# Fitting a minibinder to a Clostridium DUF5659 protein

How do you cover a greasy patch of helices that is fringed with charged and polar groups? Nonpolar side chains have to fit closely enough to exclude water, while polar groups that lose their water need new partners. That is the problem a 91-residue minibinder faces on the DUF5659 domain-containing protein from Clostridium. All structures and binding changes here come from computation, not experiment.

Target: MILKEHISILSKNKITWLRINGIKEVDKKIIHKKDKNFVAYIYTATKELKDVLLEYKYNGNLQDFIRSFKEVNFEMSSYLIDKRERNI

Starting binder: SEEEELKKYKKAVEEAAKLMRKLLEKKLPPSPFNKKQIEIYTQFFKNMLLNAASGNDDDGDGGAPAMLGMDLDELAEIAAKLVVKFIKKAQ

Folding the sequences together gives this model.
């Protein structure tokens, strides 16, 4: 086998999407940044991978859900913080 | 301890995801498409709640604040309603 292009993915949402669509990583690597450790999932950059990632990017309903749910979470958390006057 | 509180939160998230799944299965006709959509959105519901608790490593538009003290069943109900709305638009 000749050297194949690989891509690293750190986004847990993208990794989850790839897993659901049956695309498995070929390796995992630990990346050390600013006292934090991140796990990068390494994939072979096939046409299938690229097509599935484009599908994720342009899945408007999923992206709308992700955005809307983040907004609701932020609103509810902010309301709880305001009710407690920011005490812990 | 912080480790015990995280375990309790993870368990509560799993239970809320089960509630979300039940709600979606009740509201959506059984089909291969709907079963796949339920799995997708339930997995994203869990991931988003777990990322909020452990610090968000997704480089999107900022992370959500910690979700401790939130009513996860209420969140599951809201999430299910959003998913039904979006799935029916796709059909």
């Amino acid at each position: 086998m000749i050297l194949k292009e690989h891509i690293s993915i750190l986004s847990k949402n993208k990794i989850t999407w790839l897993r659901i669509n049956g695309i498995k990583e070929v390796d995992k690597k630990i990346i050390h940044k600013k006292d934090k450790n991140f796990v990068a999932y390494i994939y072979t950059a096939t046409k299938e991978l690229k097509d599935v990632l484009l599908e994720y990017k342009y899945n408007g309903n999923l992206q709308d859900f992700i955005r809307s749910f983040k907004e609701v979470n932020f609103e509810m958390s902010s309301y709880l913080i305001d009710k407690r006057e920011r005490n812990i | 301890s912080e480790e015990e509180e995280l375990k309790k939160y993870k368990k509560a998230v799993e239970e809320a995801a089960k509630l979300m799944r039940k709600l979606l299965e009740k509201k959506l006709p059984p089909s291969p498409f709907n079963k796949k959509q339920i799995e997708i959105y339930t997995q994203f519901f869990k991931n988003m709640l777990l990322n909020a608790a452990s610090g968000n490593d997704d480089d999107g538009d900022g992370g959500a604040p910690a979700m401790l003290g939130m009513d996860l069943d209420e969140l599951a109900e809201i999430a299910a309603k959003l998913v039904v709305k979006f799935i029916k638009k796709a059909q």

The binder meets the target mainly through its second and third helices and the loop between them. Each variant is built on the running best and compared with it.

## 1. I40F

Binder I40, in helix 2, rests against target W17 and L62. The variant is a poorer predicted binder. The model cannot place it reliably, perhaps because a rigid ring is too bulky for the space isoleucine fills.

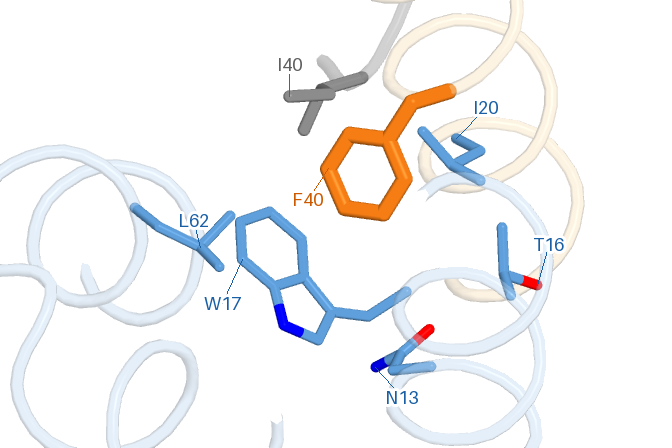
I40F near target W17 and L62, with the old side chain gray, the new one orange and target residues blue. Dashes in these pictures mark polar contacts in a single prediction; the text counts only contacts that most of the models share.

## 2. M48L+D57E+A90D

Binder M48, in helix 2, lies against target I66, F69 and K70. Loop residue D57 grazes target K12 and F38, and A90 in helix 3 grazes target N61. Predicted binding is about unchanged, so the replacements are dropped. Leucine keeps methionine's partners, E57 finds no steady one, and D90 hydrogen-bonds to target N61 without evident net benefit.

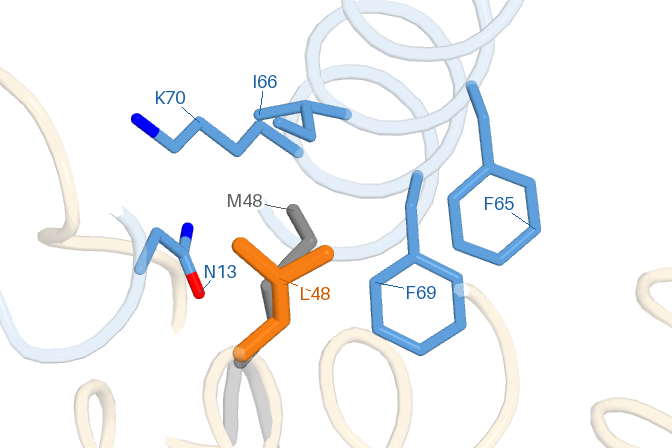
M48L beside target I66, F69 and K70.

## 3. P65H+I78L+V83F

Binder P65, in the loop, has no steady target contact. In helix 3, I78 touches target V72 and V83 touches target F65. The result is a predicted loss, with no trustworthy pose. Crowding target F65 with another ring could be responsible, but the three replacements cannot be separated.

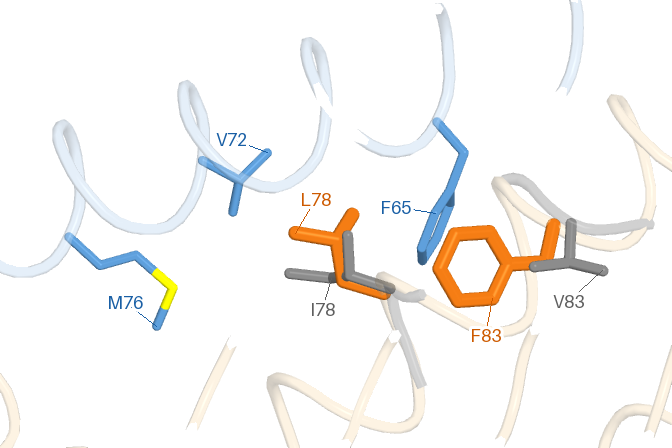
I78L and V83F, laid onto the earlier design's pose, with target F65, V72 and M76.

## 4. M48Y+P65K+A90Q

Here binder M48 gives up its place against target I66, F69 and K70, while P65 and A90 have little or no contact to lose. This variant is less likely to bind, by the model, and its placement is uncertain. Like variant 3, it removes a proline that may shape the loop, though neither isolates that change.

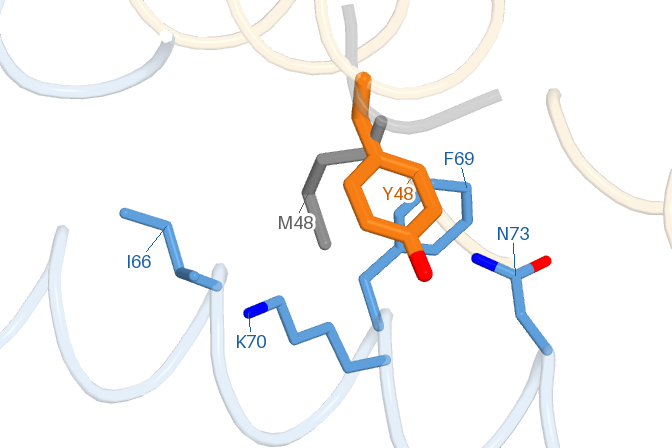
M48Y with target I66, F69, K70 and N73.

## 5. M48F

Binder M48, on the same target patch, is now replaced alone. The score is essentially level, and methionine stays. The ring reaches target F69, K70 and N73 but leaves I66, and binder L49 loses target F69. Contacts seem to be traded rather than improved.

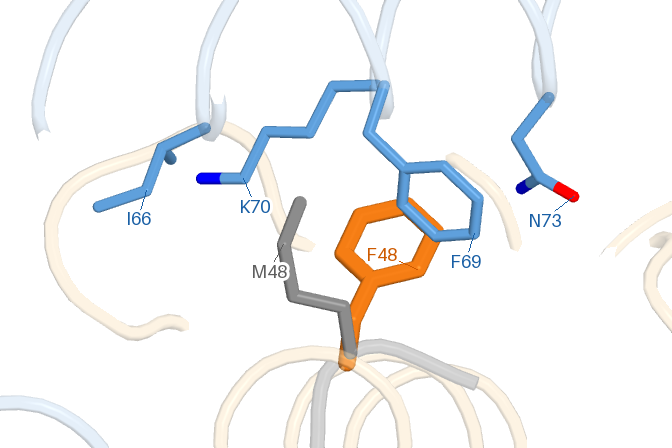
M48F among target I66, F69, K70 and N73.

## 6. S54E

Binder S54, in helix 2, makes no lasting contact with the target. The variant is a better predicted binder and becomes the running best. E54 forms a salt bridge with target K12, and binder N56 and D58 settle against target F38 and S11. Glutamate probably supplies the reach and charge that serine lacks.

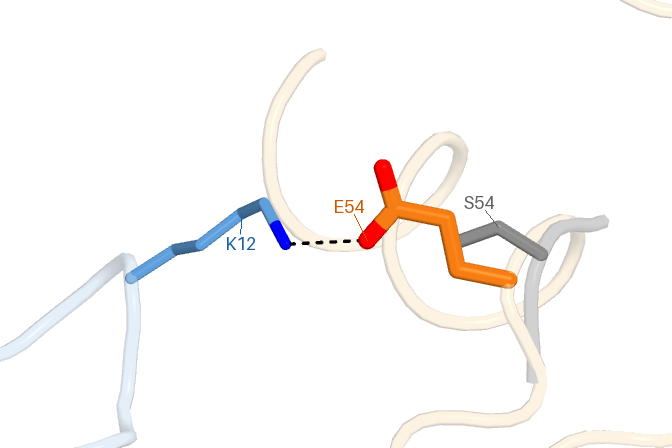
S54E next to target K12.

## 7. F44W

Binder F44, in helix 2, is surrounded by target N13, T16, Y56, L62 and I66. This replacement brings a large predicted loss. No dependable complex emerges, suggesting that the hollow cannot take the larger indole.

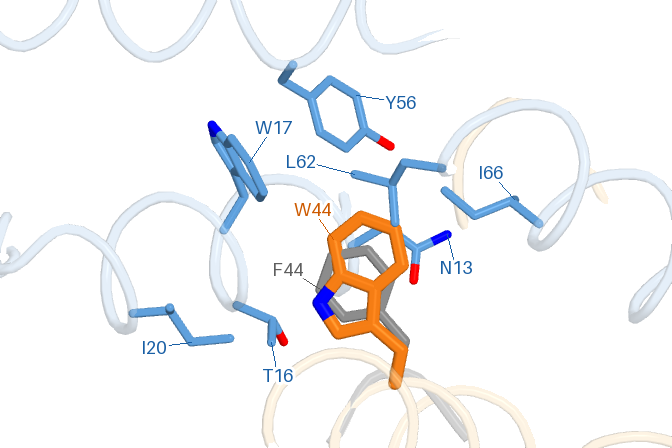
F44W amid target N13, T16, W17, Y56, L62 and I66.

## 8. L49D

Binder L49, in helix 2, leans on target F69. The variant is far inferior by the score and has no credible pose. Aspartate likely removes nonpolar contact while putting a charge where it is hard to solvate.

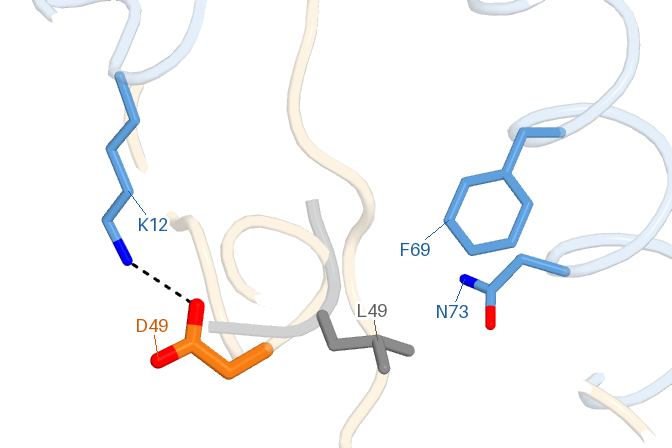
L49D near target F69, K12 and N73.

## 9. L49F+E54N+L68V

Binder L49 contacts target F69, E54 pairs with target K12, and loop residue L68 only brushes target L80. Together the replacements make a much poorer predicted binder, which the model cannot position with confidence. Asparagine cannot keep the salt bridge and phenylalanine may crowd target F69, but their shares are unknown.

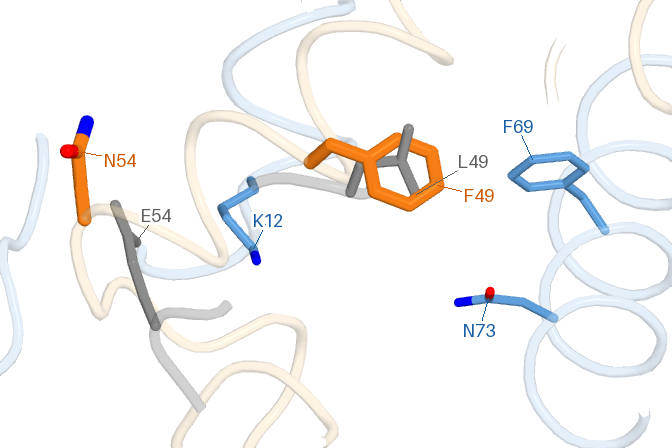
L49F and E54N with target K12, F69 and N73.

## 10. E54K

This reverses the charge of binder E54, the partner of target K12. By the model, the variant is far less likely to bind. Its pose is unresolved, but repulsion between lysines would fit the pattern at this position, where acid outperforms both serine and base.

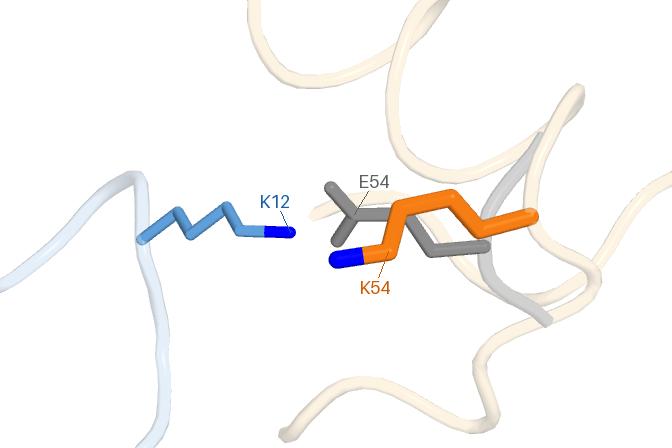
E54K beside target K12.

## 11. M48E

An acid replaces binder M48 against target I66, F69 and K70. There is no appreciable predicted change, and the running best stands. E48 gains a salt bridge with target K70 and a hydrogen bond to target N13, but loses I66. The new polar bonds may only repay the cost of shedding water.

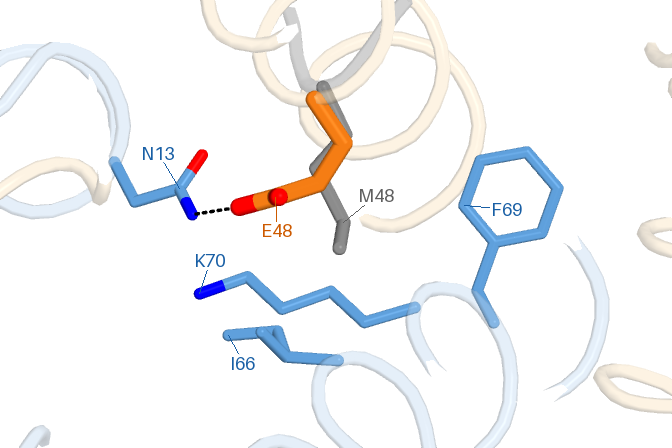
M48E with target N13, I66, F69 and K70.

## 12. M67E

Binder M67, in the loop, touched target N73 at the start but has no steady partner in the running best. The replacement gives a large predicted gain and is carried forward. E67 lies along target S77, L80 and I81 and forms a salt bridge with R84. That pairing plausibly anchors the loop at the edge of the site.

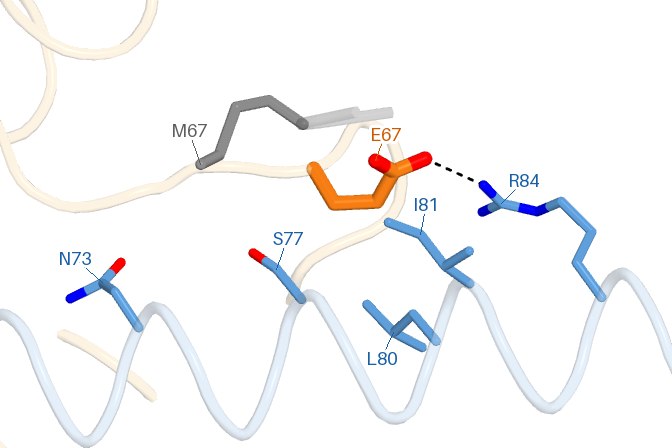
M67E near target S77, L80, I81 and R84.

## 13. F44A+D57Q+D58Y

Binder F44 now touches target N13, T16, W17, I20, Y56, L62 and I66. In the loop, D57 skims target S11 and D58 sits against target F38. The variant is superior by the score, and all three replacements enter the running best.

A44 makes only faint contact, as does Q57 with target K34. Y58 spreads over target L10, K33 and F38, while binder K36 and E39 reach target I20. Tyrosine may add useful surface, or alanine may let the helix settle differently. Neither is tested alone, but the ring at 44 is evidently dispensable in this combination.

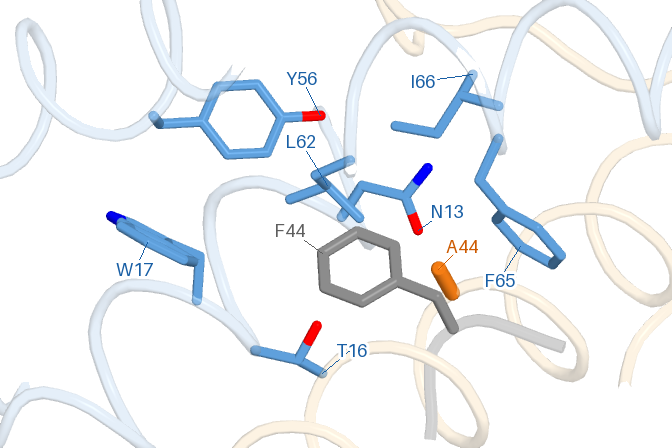
F44A with target N13, L62, F65 and their neighbors.

## 14. F33R+D71F+F86A

Binder F33 in helix 2 and D71 in the loop have no steady target partners. F86, in helix 3, covers target N61, D64, F65 and S68, with a backbone hydrogen bond to N61. The variant is far less likely to bind, by the model, and cannot be placed reliably. Losing that ring is a plausible cause, although the other replacements could disturb the binder's fold.

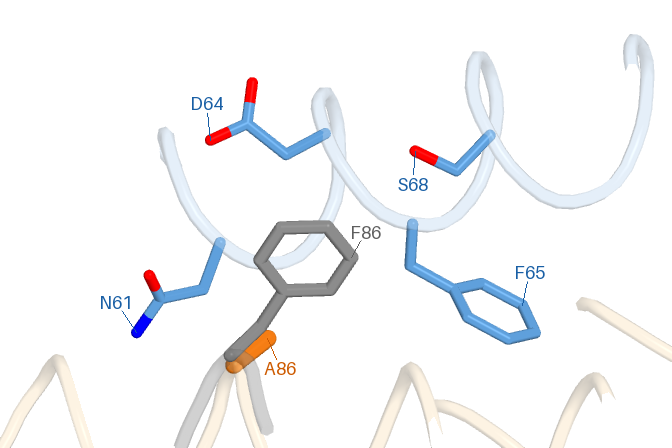
F86A, laid onto the earlier design's pose, with target N61, D64, F65 and S68.

## 15. L82Y

Binder L82, in helix 3, nestles against target F65, S68 and F69. A large predicted loss follows. Y82 holds no steady target contact, and binder M20 also loses target F65. Tyrosine is probably too long, or too polar at its tip, for this spot.

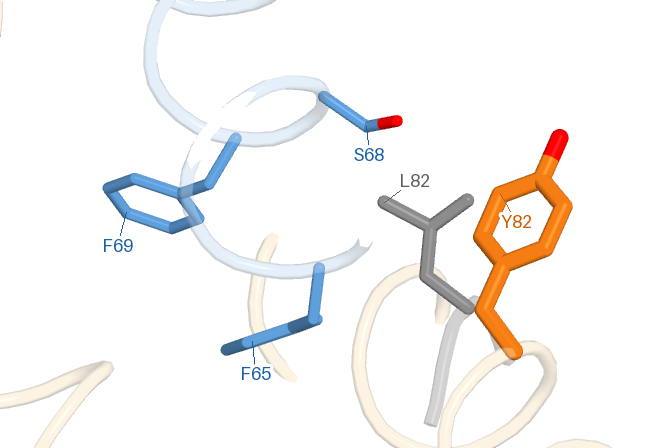
L82Y beside target F65, S68 and F69.

## 16. M48E

This replacement returns on a changed background, where binder M48 touches target F65, I66 and F69. It now makes a poorer predicted binder and is dropped. E48 again bonds with target K70 and N13, but leaves F65, and binder D61 loses target Y56 and I66. With the neighboring F44 ring gone, methionine's nonpolar bulk may matter more than in variant 11.

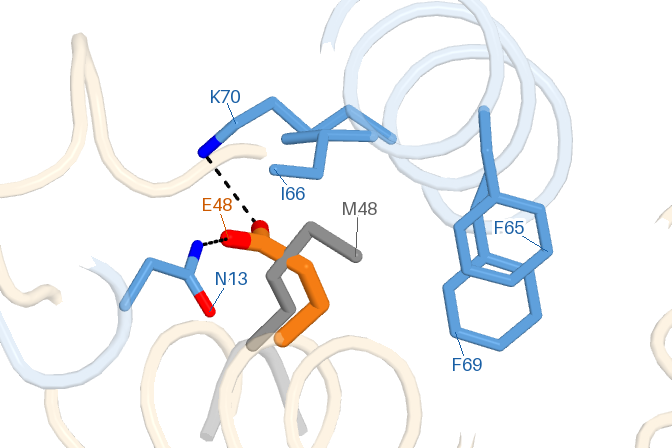
M48E among target N13, F65, I66, F69 and K70.

## The resulting design

The best design is variant 13, carrying F44A+S54E+D57Q+D58Y+M67E. It is a far better predicted binder than the start, and its modelled interface is confident.

Final binder: SEEEELKKYKKAVEEAAKLMRKLLEKKLPPSPFNKKQIEIYTQAFKNMLLNAAEGNQYDGDGGAPAELGMDLDELAEIAAKLVVKFIKKAQ

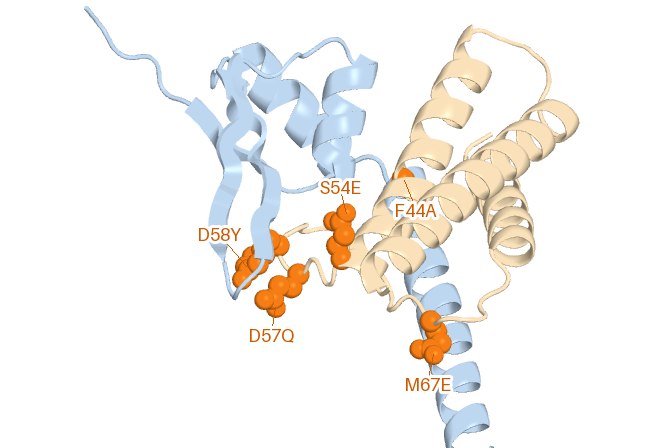
The final complex, with the target pale blue, the binder pale orange and side chains that differ from the start as orange spheres.

## What this target wants

The predictions favor a snug nonpolar center. Binder I40 covers target W17, I20 and L62, while Y41, F45, M48, L49, A79, L82, V83 and F86 gather around target F65 and F69. Aliphatic side chains suit 40, 49 and 82, and the ring at 86 looks worth keeping. Position 48 accepts several substitutes alongside F44, but prefers methionine to glutamate in the final design.

At the rim, the model favors glutamates at binder 54 and 67, facing target K12 and R84. Tyrosine at 58, over target L10, K33 and F38, and alanine at 44 are supported only as a set with Q57.

The changes it disfavors are larger aromatics at binder 40, 44 and 82, an acid at 49 and a base at 54. A new salt bridge is not enough by itself: it is predicted to pay at rim positions that had no steady partner, but not at 48, where it displaces nonpolar contact.